Student: This site on UPF0122 protein NZ47_11500, from Anaerovibrio, mixes acidic, basic and greasy side chains across helices and loops. How does a nanobody accommodate them all?

The target is: MLEQRLYLAELFDIYGPLLTDKQQKCLSMHLFEDFSMSEIGEDLAVSRQAVYDILHRSEQTMAAYEEKLGLAQRLREQRHELTEIYDDISRLSSNKKIDEKEANHILMKLAPYTSKVQEELD

The starting binder is: ELQLVESGGGLVQAGGSLTVSCAASGFEFSYYAMGWSRQAPGKERELVAYIKPDGSTMYEDTVKGRFTISRDNAKNTLYLQMNSLKPEDTAMYYCARLEQRTNRPFYWGQGTQVTVSG

The predicted pose of the binder on its target:
Amino acid sequence: MLEQRLYLAELFDIYGPLLTDKQQKCLSMHLFEDFSMSEIGEDLAVSRQAVYDILHRSEQTMAAYEEKLGLAQRLREQRHELTEIYDDISRLSSNKKIDEKEANHILMKLAPYTSKVQEELD
Amino acid sequence: ELQLVESGGGLVQAGGSLTVSCAASGFEFSYYAMGWSRQAPGKERELVAYIKPDGSTMYEDTVKGRFTISRDNAKNTLYLQMNSLKPEDTAMYYCARLEQRTNRPFYWGQGTQVTVSG
């Protein structure tokens, strides 16, 4: 499922370093390299079922971390708030309510922490 | 204030086609990845397609090849062209603004109902 894969990728971005090297390789191949479980199994010299079990266990481990720590949810909420602040400052600058040069300075500092696509921020 | 307003929903026969659209306001549309989610009766809302500012797209496997997401940044409008519709595509369809790092929806509109009969 598309949304489930996106959620797993979000968790992996945060909790991936806490997993074993094998788990990280399985997840990276599955999430970002578009490999089938059979292809991953060939690469790791394990069965397709073993790959499924590794992926499933890895997902459960990361979900347990998130249940206790809530880092993914907290970062999403913070990014949302900072994006709203970015948009408010942009609107104030466009309406000539604040100095454009000072606004651009602030917007450049905020940009990396917002939900905006990196290469479209300026 | 952020607004996502969907339109174009309706009743259509199985095998038919329909386009839904979303008018976006209150933010710089061209900076955000956008998507369509749907919620069938008794089911959780699911993301079915998304499109990044650069035009790259992703689709849920069950709609791949039948649905086409597109955007018009000049009009702040998001589209979903749905072809070869099936009764299981019956759902409320929501325009969504996505988060940069995860491409997961974070804001939704009010939705437009698509009903596929037959």

Tutor: Comparing variants helps. The structures and the direction of each change in binding are computed, with no measurement to confirm them. Numbering runs sequentially along each chain, not by an antibody scheme.

Student: The first trial is Y31T, in CDR1. Binder Tyr31 rests against target Lys116 and shares a backbone hydrogen bond with Val117. What happens?

Tutor: The predicted effect is negative. No reliable bound structure emerges, so contacts cannot explain why.

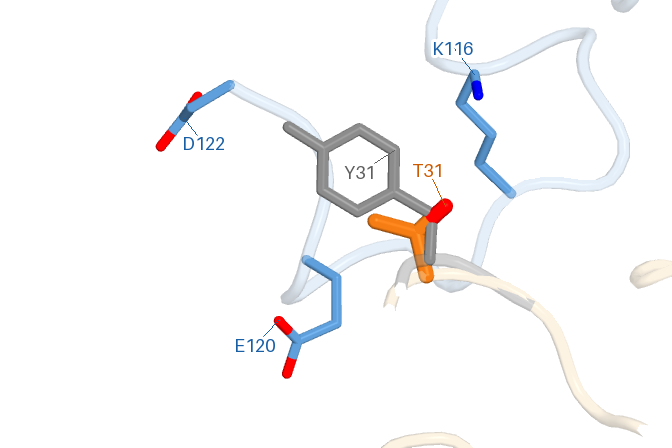
Y31T laid onto the earlier pose near target Lys116, Glu120 and Asp122, with the old side chain gray, the new orange and target residues blue. Only one of the repeated predictions is pictured each time, with dashes for its possible hydrogen bonds; some don't hold up in repeat predictions, and the text doesn't count them.

Student: And Q100Y, in CDR3? Gln100 lies along target Ser115, Lys116 and Val117, hydrogen bonding to that loop's backbone.

Tutor: It ranks about the same and is set aside. Tyrosine keeps the backbone bond to target Ser115 and reaches Gln118, but binder Tyr32 loses its bond to target Lys116, perhaps cancelling any gain.

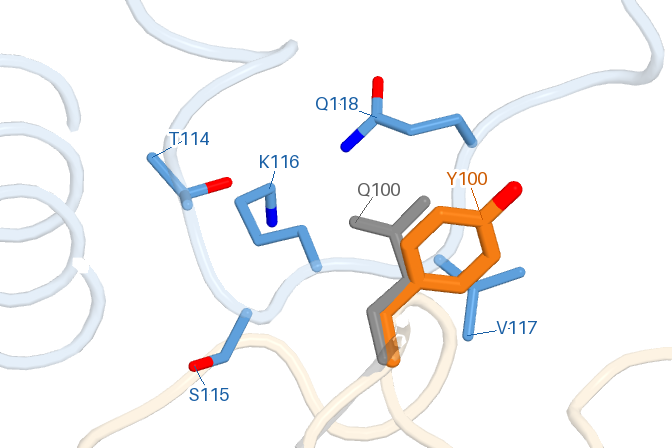
Q100Y beside the target stretch from Thr114 to Gln118.

Student: What about E99N? Glu99, in CDR3, touches target Arg76 and forms a salt bridge with Arg79, but sits near the like-charged Glu10.

Tutor: This ranks worse, and its placement is uncertain. Removing the charge that pairs with target Arg79 is a plausible cause.

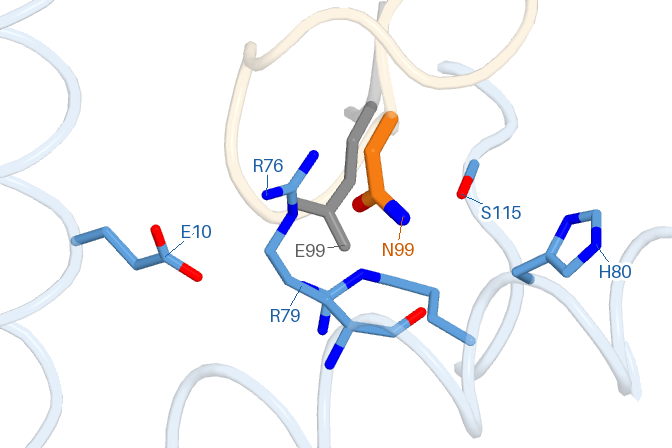
E99N laid onto the earlier pose, near target Glu10, Arg76 and Arg79.

Student: E99D shortens that same partner of target Arg79 by one carbon. How does it fare?

Tutor: It ranks far better and becomes the current lead. Asp99 keeps the salt bridge and adds hydrogen bonds to target His80 and Ser115, though a few contacts elsewhere go. The shorter acid probably places its charge more suitably.

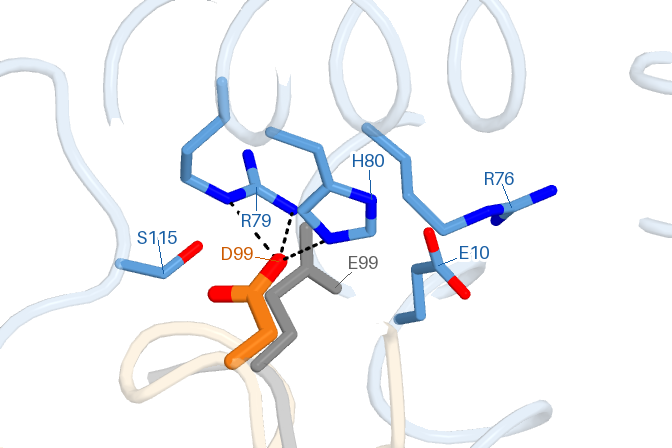
E99D among target Glu10, Arg76, Arg79, His80 and Ser115.

Student: With Asp99 in place, what does Y31T do? Tyr31 still meets target Lys116 and Val117.

Tutor: Here the predicted effect is positive, and the edit is kept. Thr31 hydrogen bonds to target Lys116, giving up the backbone bond to Val117. Its value evidently depends on residue 99, perhaps through how the loops settle.

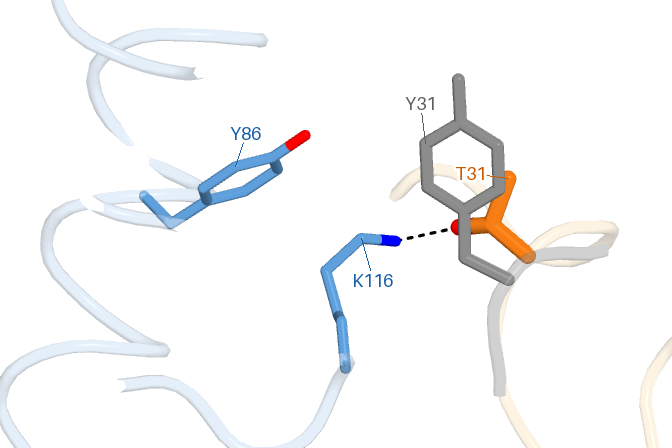
Y31T with target Tyr86 and Lys116.

Student: Next come Q100S and P105M together, in CDR3. Gln100 contacts target Ser115 and Lys116, while Pro105 only grazes target Glu3.

Tutor: The pair ranks far worse. Ser100 adds hydrogen bonds to the target loop's backbone, and Met105 remains peripheral. Binder Leu47 loses its bond to target Glu3, and binder Arg101 its salt bridge to target Asp13. Those losses may matter, but neither edit can be blamed alone.

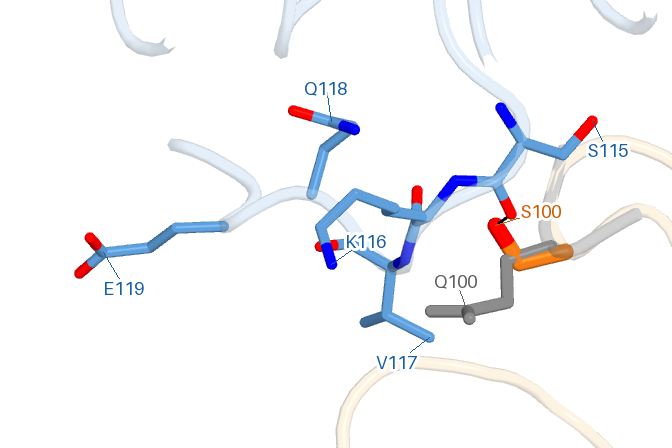
Q100S beside target residues Ser115 through Glu119.

Student: What if Q100R alone replaces that glutamine, whose backbone pairs with target Ser115?

Tutor: The predicted effect is negative. Arg100 bonds to the backbone of target Pro112 and Thr114, but the pairing with Ser115 disappears. The new bonds seem a poor exchange.

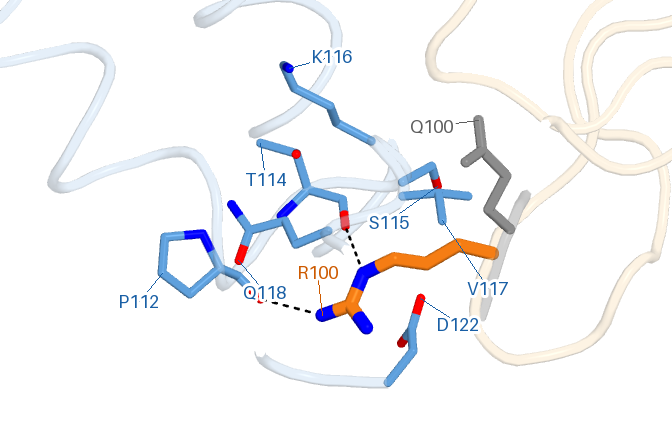
Q100R with target Pro112, Thr114, Ser115 and their neighbours.

Student: Arg97, in CDR3, forms a salt bridge with target Asp87. How does R97W do?

Tutor: It ranks far worse, with no dependable model of the complex. Tryptophan cannot supply the charge, and its bulk may be awkward too.

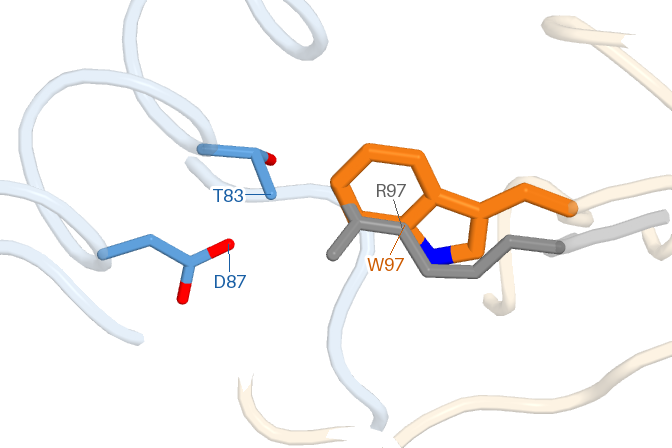
R97W near target Thr83 and Asp87.

Student: And R104L? This CDR3 arginine leans on target Leu6 and Tyr7 and pairs with Glu10, close to the like-charged Arg76.

Tutor: The predicted effect is neutral, so the current lead stands. Leu104 nestles against target Glu3 and Leu6. Losing both an attraction and a repulsion may roughly balance.

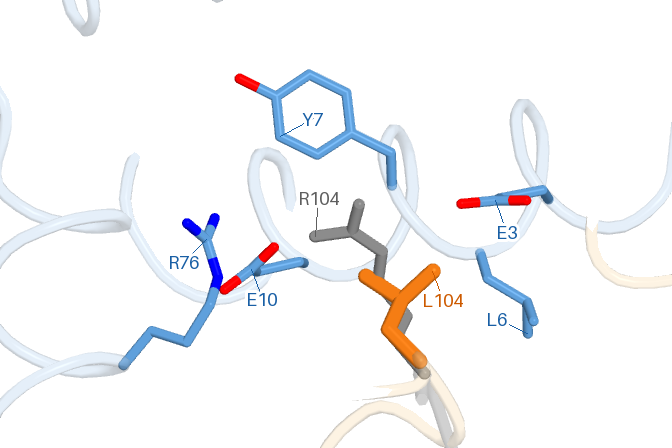
R104L among target Glu3, Leu6, Tyr7, Glu10 and Arg76.

Student: What of K52T with D99T? Lys52, in CDR2, just brushes target Gln118, while Asp99 engages target Arg79, His80 and Ser115.

Tutor: Together they rank far worse, and the binder cannot be placed confidently. Losing the acid would fit the E99N result, although K52T could contribute.

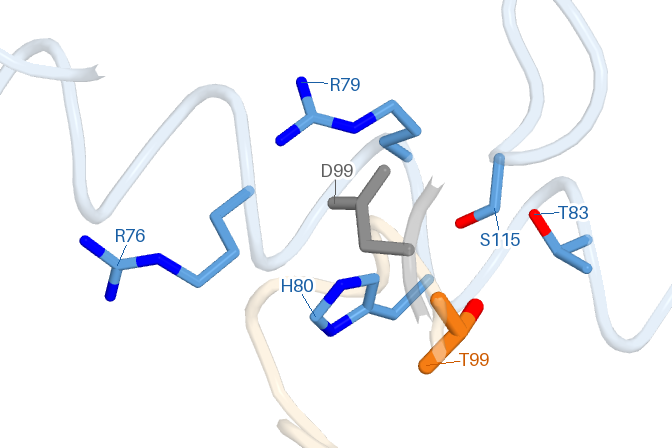
D99T laid onto the earlier pose, near target Arg79, His80 and Ser115.

Student: Then R101Y, in CDR3? Arg101 bridges to target Asp13 and lies against Arg79 despite their shared charge.

Tutor: That ranks worse. Tyrosine still touches target Arg79 and hydrogen bonds to Asp13, but the charge pair is gone, as is the one between binder Arg97 and target Asp87. These losses probably outweigh the relieved repulsion.

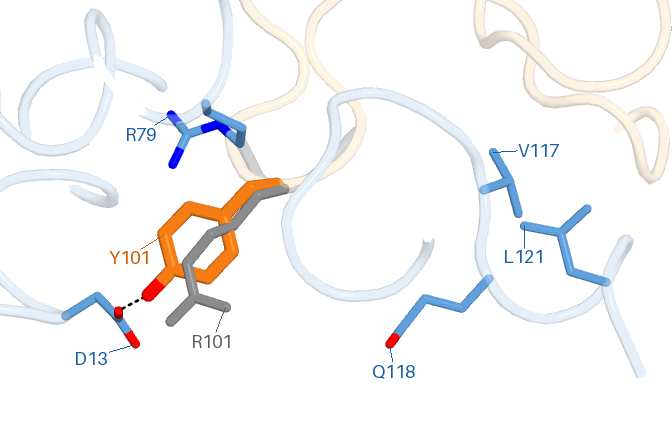
R101Y with target Asp13, Arg79 and Val117.

Student: R97G removes the side chain that pairs with target Asp87. What follows?

Tutor: The predicted effect is strongly negative. Gly97 makes no lasting contact, and binder Asp99 loses its hydrogen bond to target His80. Since both large and tiny replacements suffer, the missing salt bridge is the likely common cause.

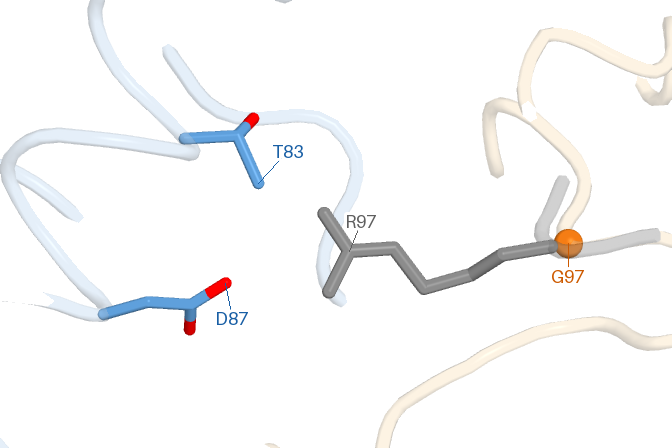
R97G near target Thr83 and Asp87.

Student: How about R101L, replacing the arginine that meets target Asp13 and Arg79?

Tutor: It ranks worse. Leucine retains contact with target Arg79 but offers Asp13 nothing. As with tyrosine, packing apparently cannot substitute for a long, charged side chain.

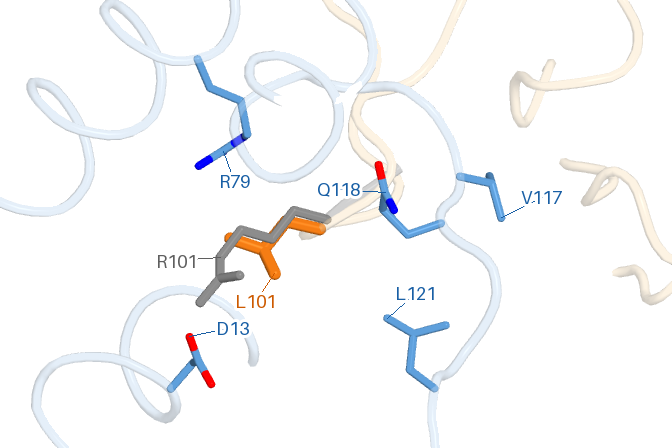
R101L with target Asp13, Arg79 and Val117.

Student: Now R104L comes with F106Y, also in CDR3. Arg104 contacts target Leu6, Tyr7 and Glu10, and Phe106 rests on target His80 and Ser115.

Tutor: The combination ranks better and becomes the current lead. Leu104 fits against target Glu3, Leu6 and Tyr7, while Tyr106 keeps the old ring's partners. R104L alone is neutral, which points to the tyrosine or to cooperation between the edits. No new hydrogen bond explains the gain.

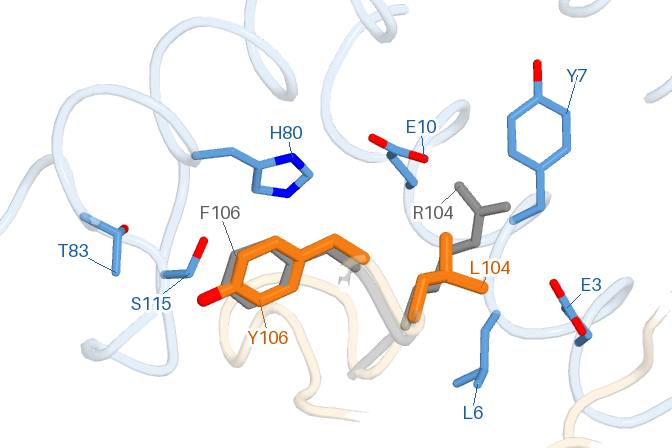
R104L and F106Y with target Glu3, Leu6, Tyr7, His80 and Ser115.

Student: In CDR2, Tyr50 sits against target Leu2. What does Y50W do?

Tutor: Its predicted effect is strongly negative. Trp50 scarcely meets target Leu2, and binder Glu60 stops packing there too. The larger ring probably fits this spot poorly.

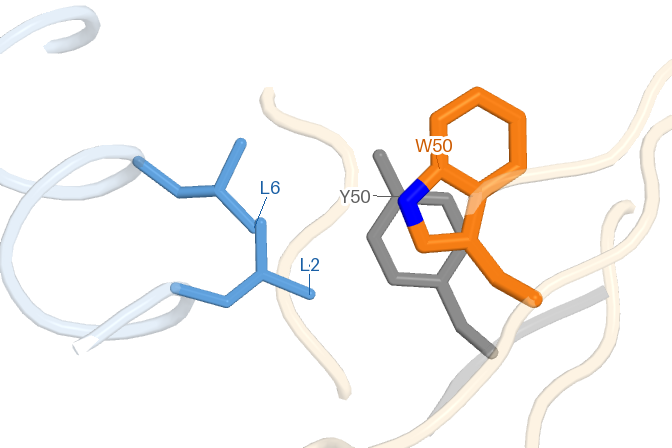
Y50W beside target Leu2 and Leu6.

Student: And T102A, where the CDR3 threonine touches target Glu10?

Tutor: It ranks worse. Alanine keeps that contact, and binder Tyr50 even gains one with target Leu6, so the contacts leave this unexplained.

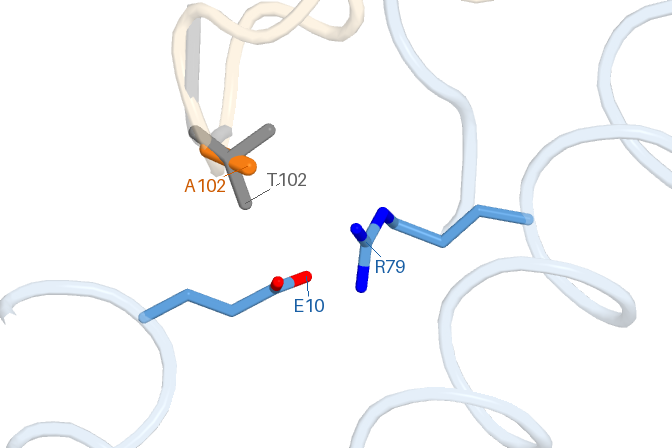
T102A near target Glu10 and Arg79.

Student: Gly26, in CDR1, only skims target Arg91. Does G26N matter?

Tutor: The ranking is essentially unchanged, and glycine stays. Asparagine is just as marginal a contact, which may be why.

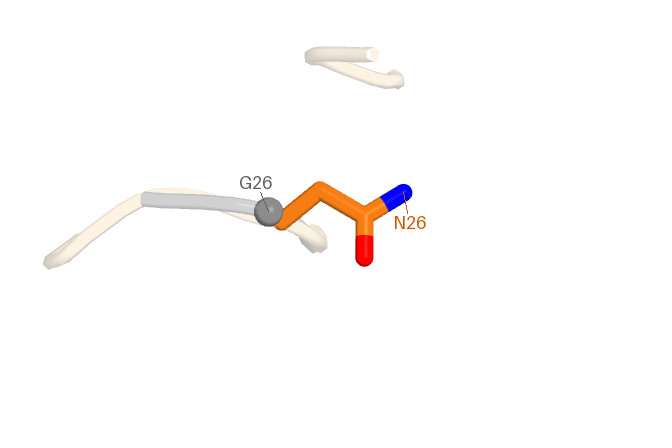
G26N, with no target residue close enough to draw.

Student: What about L104Y, where leucine lies against target Glu3, Leu6 and Tyr7?

Tutor: It ranks far worse than the current lead. Tyrosine gains a hydrogen bond to target Glu3 but leaves Leu6, and binder Glu60 and Asp99 each lose a packing contact. The ring may be too long to seat well.

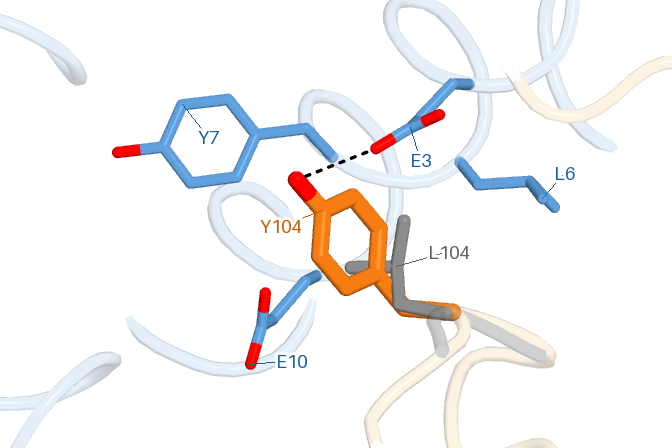
L104Y among target Glu3, Leu6, Tyr7 and Glu10.

Student: And L104V, starting from those same three contacts?

Tutor: The predicted effect is strongly negative. Valine reaches only target Leu6, so it is probably too short to span the patch.

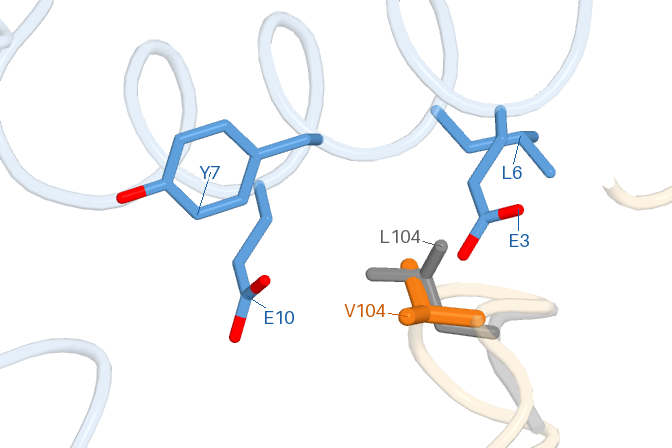
L104V among target Glu3, Leu6, Tyr7 and Glu10.

Student: Which design ranks best overall?

Tutor: The one carrying Y31T, E99D, R104L and F106Y. It ranks far better than the start, and its interface is predicted with confidence.

Its sequence is: ELQLVESGGGLVQAGGSLTVSCAASGFEFSTYAMGWSRQAPGKERELVAYIKPDGSTMYEDTVKGRFTISRDNAKNTLYLQMNSLKPEDTAMYYCARLDQRTNLPYYWGQGTQVTVSG

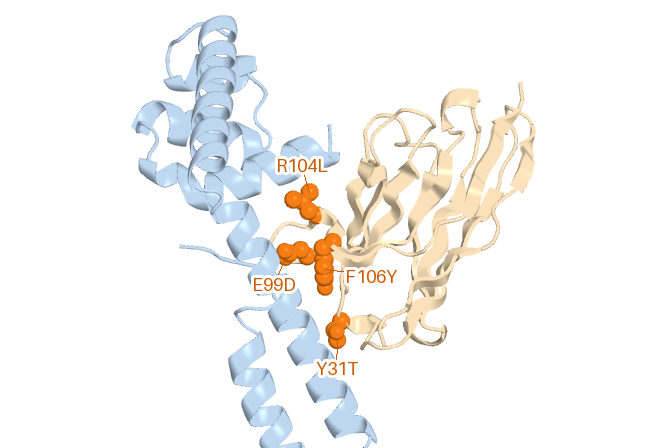
The final complex, with the target pale blue, the binder pale orange and side chains that differ from the start as orange spheres.

Student: So what does this target want from a binder?

Tutor: The predictions favor an interface carried mainly by CDR3, with well-placed charges: binder Asp99 against target Arg79 and His80, and binder Arg97 against target Asp87. Arginine is also preferred at 101, although in the final model it bonds to the backbone of target Pro112 instead of pairing with Asp13.

They also favor binder Leu104 on the target's Leu6 and Tyr7 patch, combined with binder Tyr106 against target His80. Elsewhere on the binder, they support Thr31 once Asp99 is present, Thr102, a backbone bond from position 100 to target Ser115, and Tyr50 joining Leu47, Met58 and Glu60 around target Leu2.

They argue against neutralizing binder positions 97, 99 or 101, enlarging 50, or replacing Leu104 with valine or tyrosine. An extra hydrogen bond is no assurance of better predicted binding when existing contacts are lost to make it.